A helical minibinder and its variants against a Larkinella knui SRPBCC protein

The starting design was a 64-residue minibinder that laid two helices across strands and loops of an SRPBCC domain-containing protein from Larkinella knui. Nothing was measured in the lab: all structures and outcomes here were computed.

Target sequence, possibly one domain of the protein: MTPSDFTTTLLVDQSPDEVFNTINDVDRWWTENLHGTSHQLNDEFTVHFPGIHESTQKVVTLIPGQKIEWLVTESDLTRFQERQEWTGTTIQFDITSKGDKTELRFTHVGLVPDVQCYTSCTQGWTHFINGSLLHLFTTGKGNPGKSVAKSKTAMD

Starting binder: QSEEARRRRAEIDRELRGLYPAARRLRMLAKRKPPEERGEIAEAWRRTVGRAYELRAELRALAQ

A model of the two together, with the target as the first chain:
């Protein structure tokens, strides 16, 4: 982690193990347009936001109740000239007991101000981490990107 | 499947483990340079990522 990597912190009532398990249910908070799995070391999954973003993550660290790391192995940020800028970056979740609460520190290593997508990507992470995932922890319901295949032409 | 396929997978995995950190280091290096000095580093980064994508395509073919 460098000082300029995007990072944000949640403090929640769930146990470290509950936080760990919830993060791994990626389709509940990030996007339903997800192919693959994220529950075991070396699992790969691809997320798709139509017309905006596609990226593939590989689970490279998986320490129950403590740490999850994803290596971004492929990316296509279709609205930018530097479309592959997520490739080779690392997405980290650090989980720590803080008294009767649990601290989750989210860090996207390599997402720094000089990255072309920085403003858009950090706004996206704020929406999904501080919005969707936090809401999932507090109410049991996230706000992931919706699957177009799951929506029976309900694009209305 | 074959012992040769397993050896090729291991070779690819080893190379990929080096390529992603190299791509990240090139990105960090480029951001520390003036714009006029970034061209060669950006080209090296694109080659590194391109090589990674070629190897990943080969892995997918071997998994079939």
């Amino acid at each position: 982690m460098t000082p300029s990597d995007f990072t944000t912190t949640l403090l929640v009532d769930q146990s470290p193990d509950e936080v760990f398990n919830t993060i791994n249910d990626v389709d509940r908070w990030w996007t339903e347009n997800l192919h693959g799995t994220s529950h075991q070391l070396n699992d790969e999954f691809t997320v798709h936001f139509p017309g905006i973003h596609e990226s593939t993550q590989k689970v490279v660290t998986l320490i129950p109740g403590q740490k999850i790391e994803w290596l971004v192995t492929e990316s296509d940020l279709t609205r930018f000239q530097e479309r592959q800028e997520w490739t080779g970056t690392t997405i980290q979740f650090d989980i720590t007991s803080k008294g009767d609460k649990t601290e989750l520190r989210f860090t996207h290593v390599g997402l720094v101000p000089d990255v072309q997508c920085y403003t858009s990507c950090t706004q996206g992470w704020t929406h999904f981490i501080n919005g969707s995932l936090l809401h999932l922890f507090t109410t049991g319901k996230g706000n992931p990107g919706k699957s177009v295949a799951k929506s029976k032409t309900a694009m209305d | 499947q074959s012992e040769e396929a397993r050896r090729r997978r291991a070779e690819i995995d080893r190379e990929l483990r080096g390529l992603y950190p190299a791509a990240r280091r090139l990105r960090m290096l480029a951001k520390r340079k003036p714009p006029e000095e970034r061209g060669e580093i950006a080209e090296a980064w694109r080659r590194t990522v391109g090589r990674a994508y070629e190897l990943r395509a080969e892995l997918r073919a071997l998994a079939q």

On binder helix 1, Y20 rested on target L71, T73, T87 and G88, R24 touched target V109, and R27 and K31 reached the acidic loops holding target E82, E85 and D114. On helix 2, W45, V49 and Y53 covered the area around target Q84 and T87, while R56 and R60 formed salt bridges to target E74. Each candidate was compared with its parent, the best design up to that point.

The binder mutation R56Y ranked far worse than the starting design. The arginine had paired with target E44 and E74 while lying against T73 and E74, and the variant could not be placed reliably on the target. A neutral ring was probably a poor substitute for a positive charge between two carboxylates.

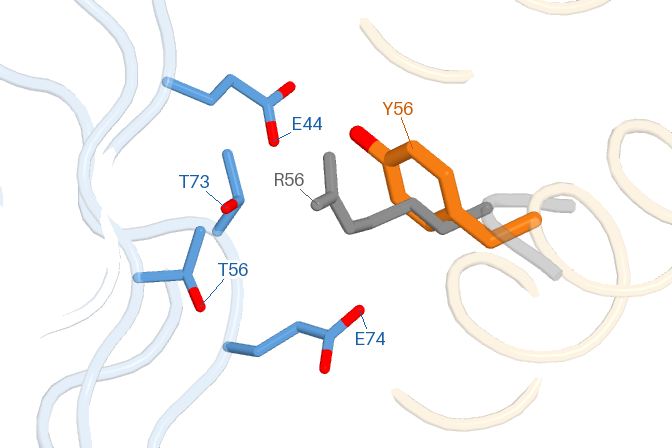
R56Y overlaid on the parent's pose near target E44, T73 and E74, with the old side chain in gray, the new one in orange and target residues in blue. Throughout, dashed lines are the polar contacts of just the one model drawn; the text follows the consensus of the predictions, so the two can differ.

Together, W45K, Y53L and R56T were predicted to be very harmful. In the parent, W45 had lain against target Q84 and E85, Y53 had hydrogen-bonded to target T87 and the S75 backbone, and R56 had supplied its salt bridges. No dependable binding position emerged with these helix 2 side chains replaced, and the loss could not be assigned to any one of them.

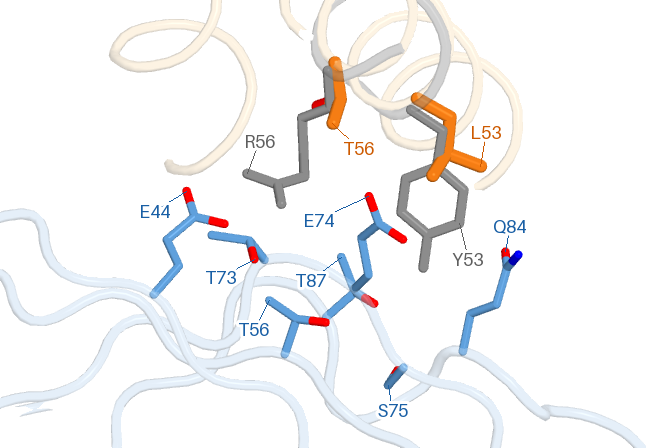
R56T and Y53L overlaid on the parent's pose near target E44, E74, S75, Q84 and T87.

A candidate carrying K31Q, Y53S and R56H ranked worse. Binder Q31 exchanged the lysine's contacts with target E85 and D114 for a hydrogen bond to S4 and packing against V112. Binder S53 hydrogen-bonded to target Q84 but lacked the ring's packing, and H56 stayed against target T73 and E74 without salt bridges. Elsewhere, binder R38 and R46 gained contacts with target D114 and E82 respectively, while binder R27 lost its bridge to E82 and its packing on E85. The new interactions apparently did not make up for the old ones.

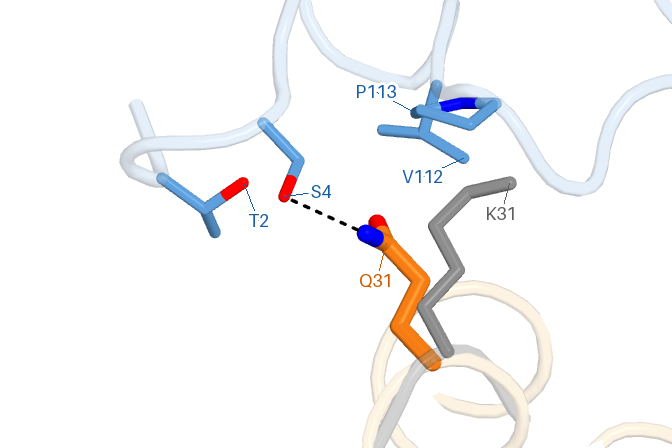
K31Q near target S4, V112 and P113, with the parent overlaid on the candidate's pose.

K31Y, on helix 1, was predicted to be helpful and was carried forward. The lysine had formed a salt bridge with target E85 and a hydrogen bond to the D114 backbone. Tyrosine gave up both and lay against target V112 and D114, suggesting that a broad ring suited this loop better than a flexible, charged chain.

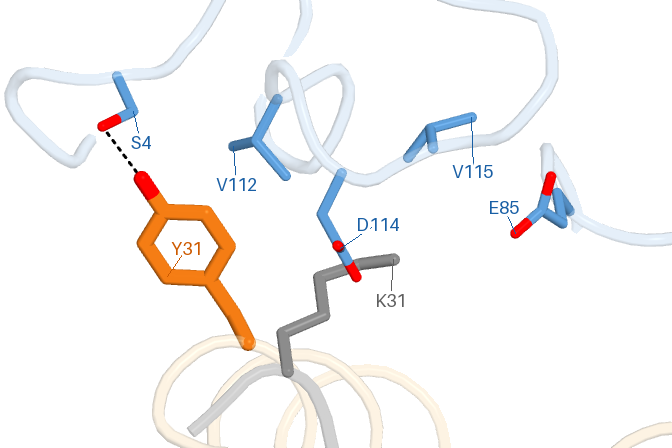
K31Y beside target S4, E85, V112 and D114.

Against this new parent, Y20I was expected to hurt badly. Binder Y20 had spread over target L71, T73, T87 and G88 and hydrogen-bonded to the T73 backbone. Isoleucine is shorter, branched and has no hydroxyl, which may explain why the modelled complex became uncertain.

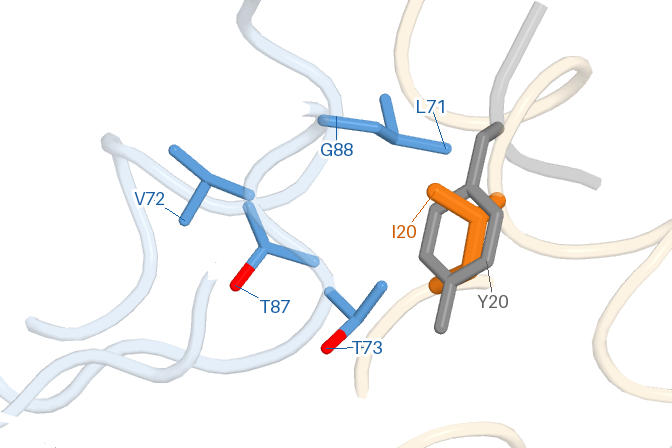
Y20I beside target L71, T73, T87 and G88.

R27Y ranked far worse than the parent. This helix 1 arginine had leaned on target E85 and formed a salt bridge with it, whereas the tyrosine variant had no convincing placement. Losing the positive charge next to an acidic loop was the likely cause.

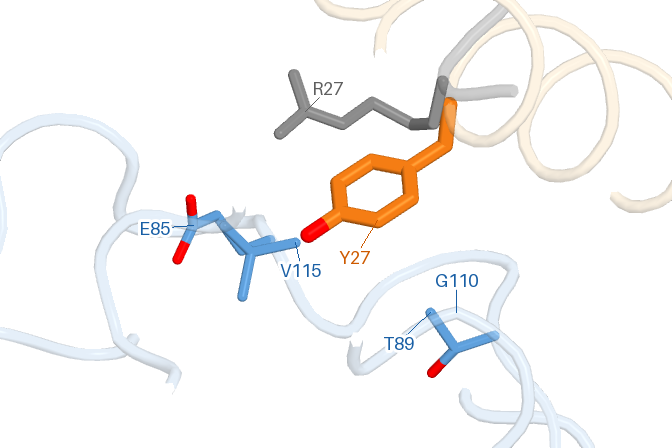
R27Y beside target E85, G110 and V115.

With Y31N, the binder was predicted to bind much more weakly. Asparagine only grazed target V112 and D114, where the tyrosine had been seated. A small polar side chain seemed unable to cover this loop.

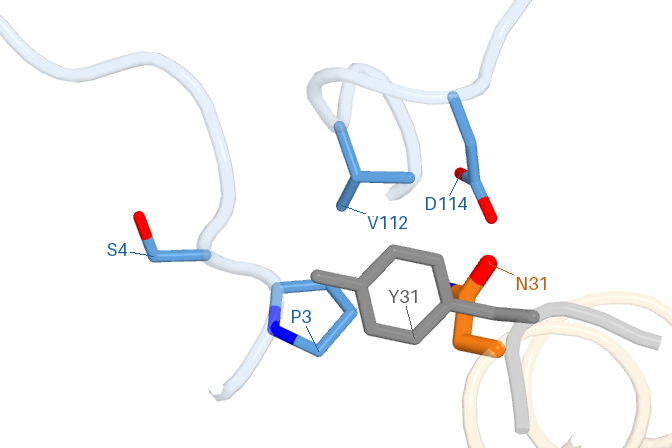
Y31N beside target S4, V112 and D114.

The combination of Y20K, W45N and R56Y ranked far worse. It removed the binder's ring on target L71 and T73, its indole on Q84 and E85, and its charge between E44 and E74, leaving no trustworthy model of the complex. R56Y had already been damaging alone in the starting design, but the share of each mutation here was unresolved.

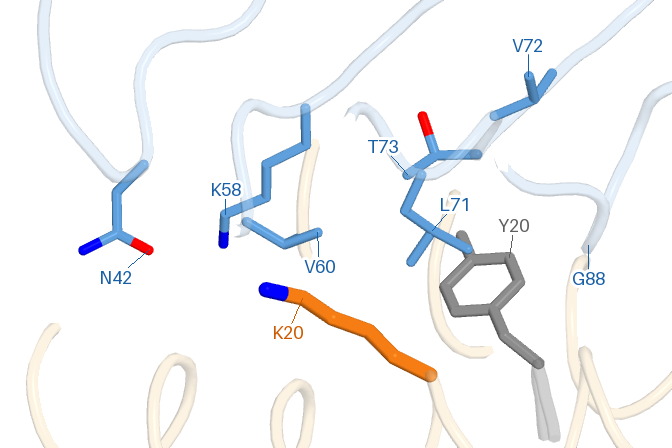
Y20K beside target K58, L71, T73 and G88.

On helix 2, R46Y was predicted to be very harmful. In the K31Y parent, binder R46 formed a salt bridge with target E82. Tyrosine could not offer that charge pairing, and the candidate's position on the target was poorly defined.

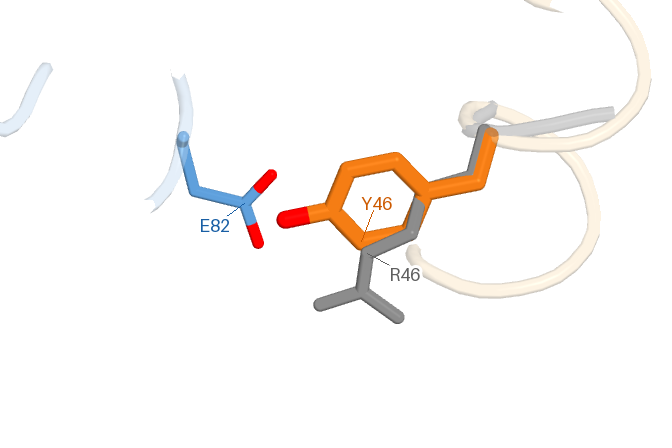
R46Y overlaid on the parent's pose near target E82.

R46I also ranked far worse. The bridge to target E82 was again removed, and again no reliable arrangement was found. Since aromatic and aliphatic replacements fared alike, the missing charge was a simpler explanation than the shape of either.

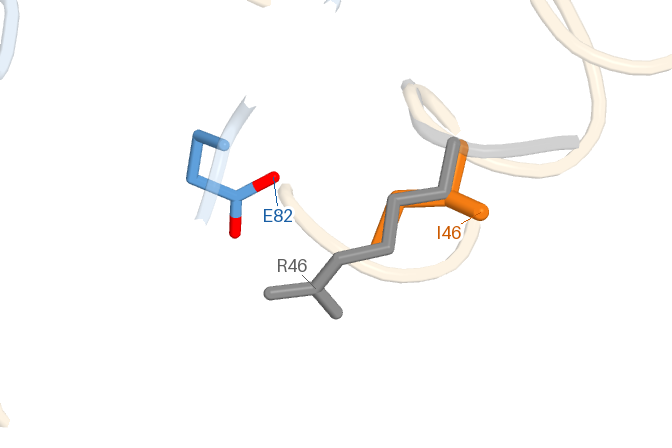
R46I overlaid on the parent's pose near target E82.

Shortening a helix 2 side chain with R56A was expected to hurt greatly. Alanine could neither reach target E44 and E74 nor complement their charge, and the binder had no clear seat. Taken with R56Y, this pointed to the loss of arginine itself, since small and bulky substitutes both did poorly.

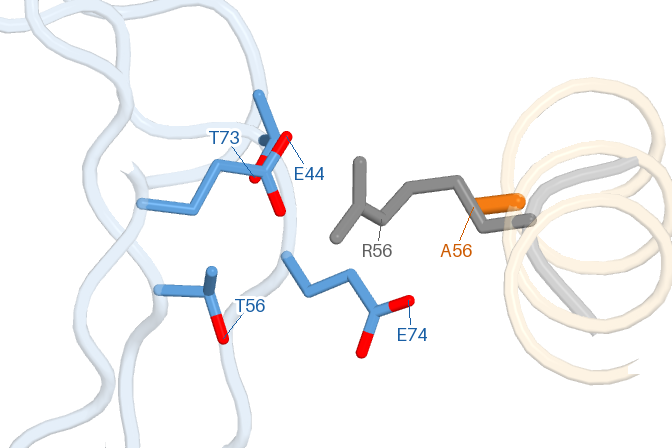
R56A overlaid on the parent's pose near target E44, T73 and E74.

The Y20M candidate was predicted to bind far more weakly. Without the tyrosine on target L71, T73, T87 and G88, its placement was unreliable. Flexible methionine failed much as isoleucine had, so hydrophobicity alone seemed insufficient. The site probably favored the flat ring, its hydrogen bond to the target backbone, or both.

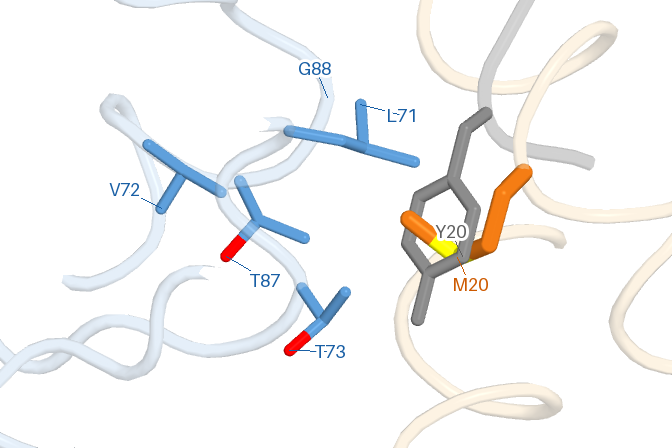
Y20M beside target L71, T73, T87 and G88.

Y53R ranked far better and joined K31Y in the parent. Although well engaged in the starting design, Y53 on helix 2 only brushed target E74 and Q84 in the K31Y background. Arginine hydrogen-bonded to target Q84 and the S75 backbone. Its reach and hydrogen-bond donors plausibly suited this polar patch, and the acidic surroundings may have helped, though it made no salt bridge.

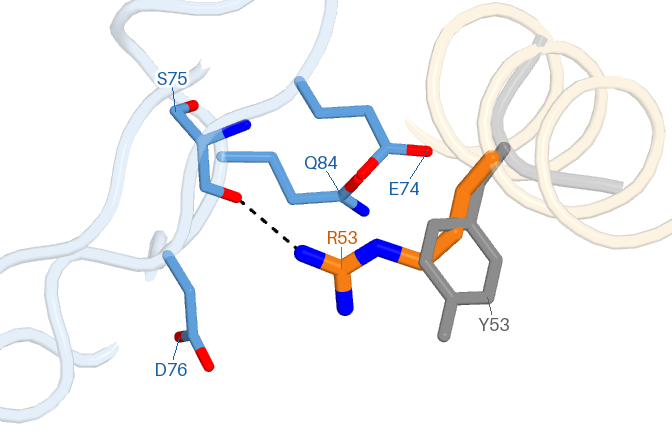
Y53R beside target E74, S75, D76 and Q84.

R24Y, R38E and A42M were together predicted to be helpful, and all three were kept. On helix 1, R24 had by then only skimmed target G88, whereas Y24 lay against V109 and G110. On helix 2, M42 reached target E82, where alanine had made no lasting contact. E38, however, replaced a salt bridge to target D114 with a like charge close by. Binder R27 gained a salt bridge and a backbone hydrogen bond to D114 while losing its packing on target E85, and binder M28 settled against target G110. The added contacts may have outweighed the repulsion, but no mutation in this set was tested alone.

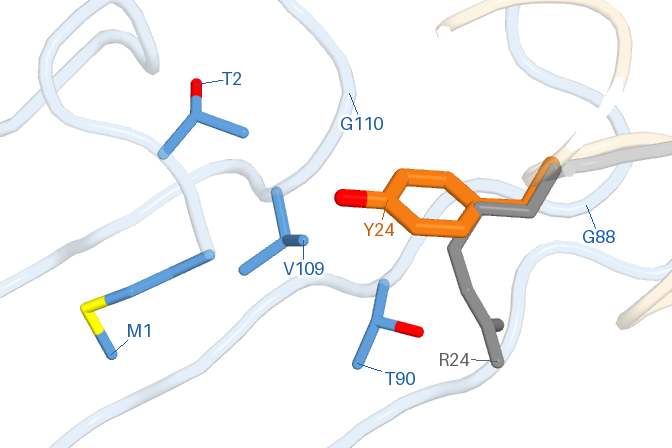
R24Y beside target G88, V109 and G110.

A23V was predicted to be harmless, ranking about level with the parent, and was not kept. Alanine on helix 1 had scarcely met target T87. Valine rested on target G88, but binder Y20 lost its contact there and binder R53 lost its packing on target Q84, so gains and losses may have cancelled.

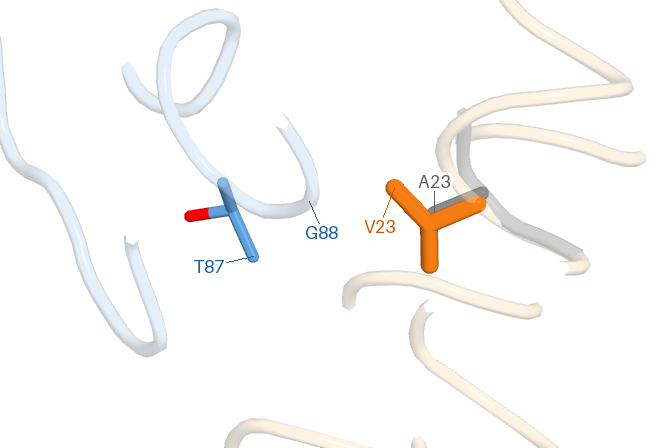
A23V beside target T87 and G88.

Combining Y31R, V49Q and R53S was expected to hurt severely. In the parent, Y31 had covered target S4, V112, P113 and D114 and hydrogen-bonded to S4. Binder V49 had sat against target Q84 and T87, and R53 had bonded to target S75 and Q84. The candidate could not be positioned with confidence, plausibly because both helices lost support at once, though the individual effects were not separated.

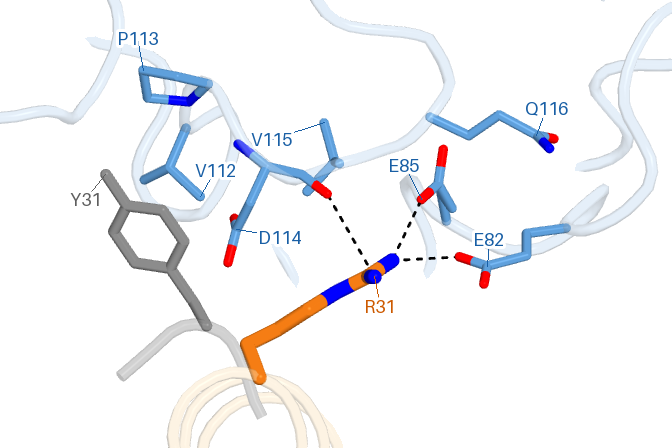
Y31R beside target E85, V112, P113 and D114.

The best design overall carried R24Y, K31Y, R38E, A42M and Y53R. It ranked far better than the start, and its interface was predicted with confidence.

Its sequence: QSEEARRRRAEIDRELRGLYPAAYRLRMLAYRKPPEEEGEIMEAWRRTVGRARELRAELRALAQ

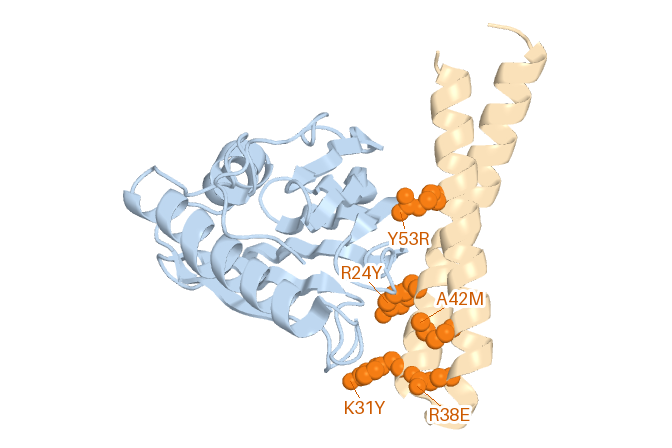
The whole final complex, with the target in pale blue, the binder in pale orange and side chains that differ from the start as orange spheres.

The predictions favored tyrosines on binder helix 1: Y20 on the patch around target L71 and T73, and Y31 on the loop from target V112 to D114. They also favored arginines facing the acidic and polar surface, with binder R27 at target E85 and D114, R46 at E82, R53 at S75 and Q84, and R56 at E44 and E74. Packing from binder Y24, M28, M42, W45 and V49 and the salt bridge from R60 completed the modelled interface, although none of these was varied alone.

The changes to avoid were aliphatic replacements for binder Y20, a short polar side chain at position 31, and neutral replacements for R27, R46 or R56. Tyrosine was no general remedy, since it ranked well below arginine at positions 27, 46, 53 and 56. Binder E38 near target D114 was tolerated within a favorable set, which did not show that the predictions preferred a negative charge there.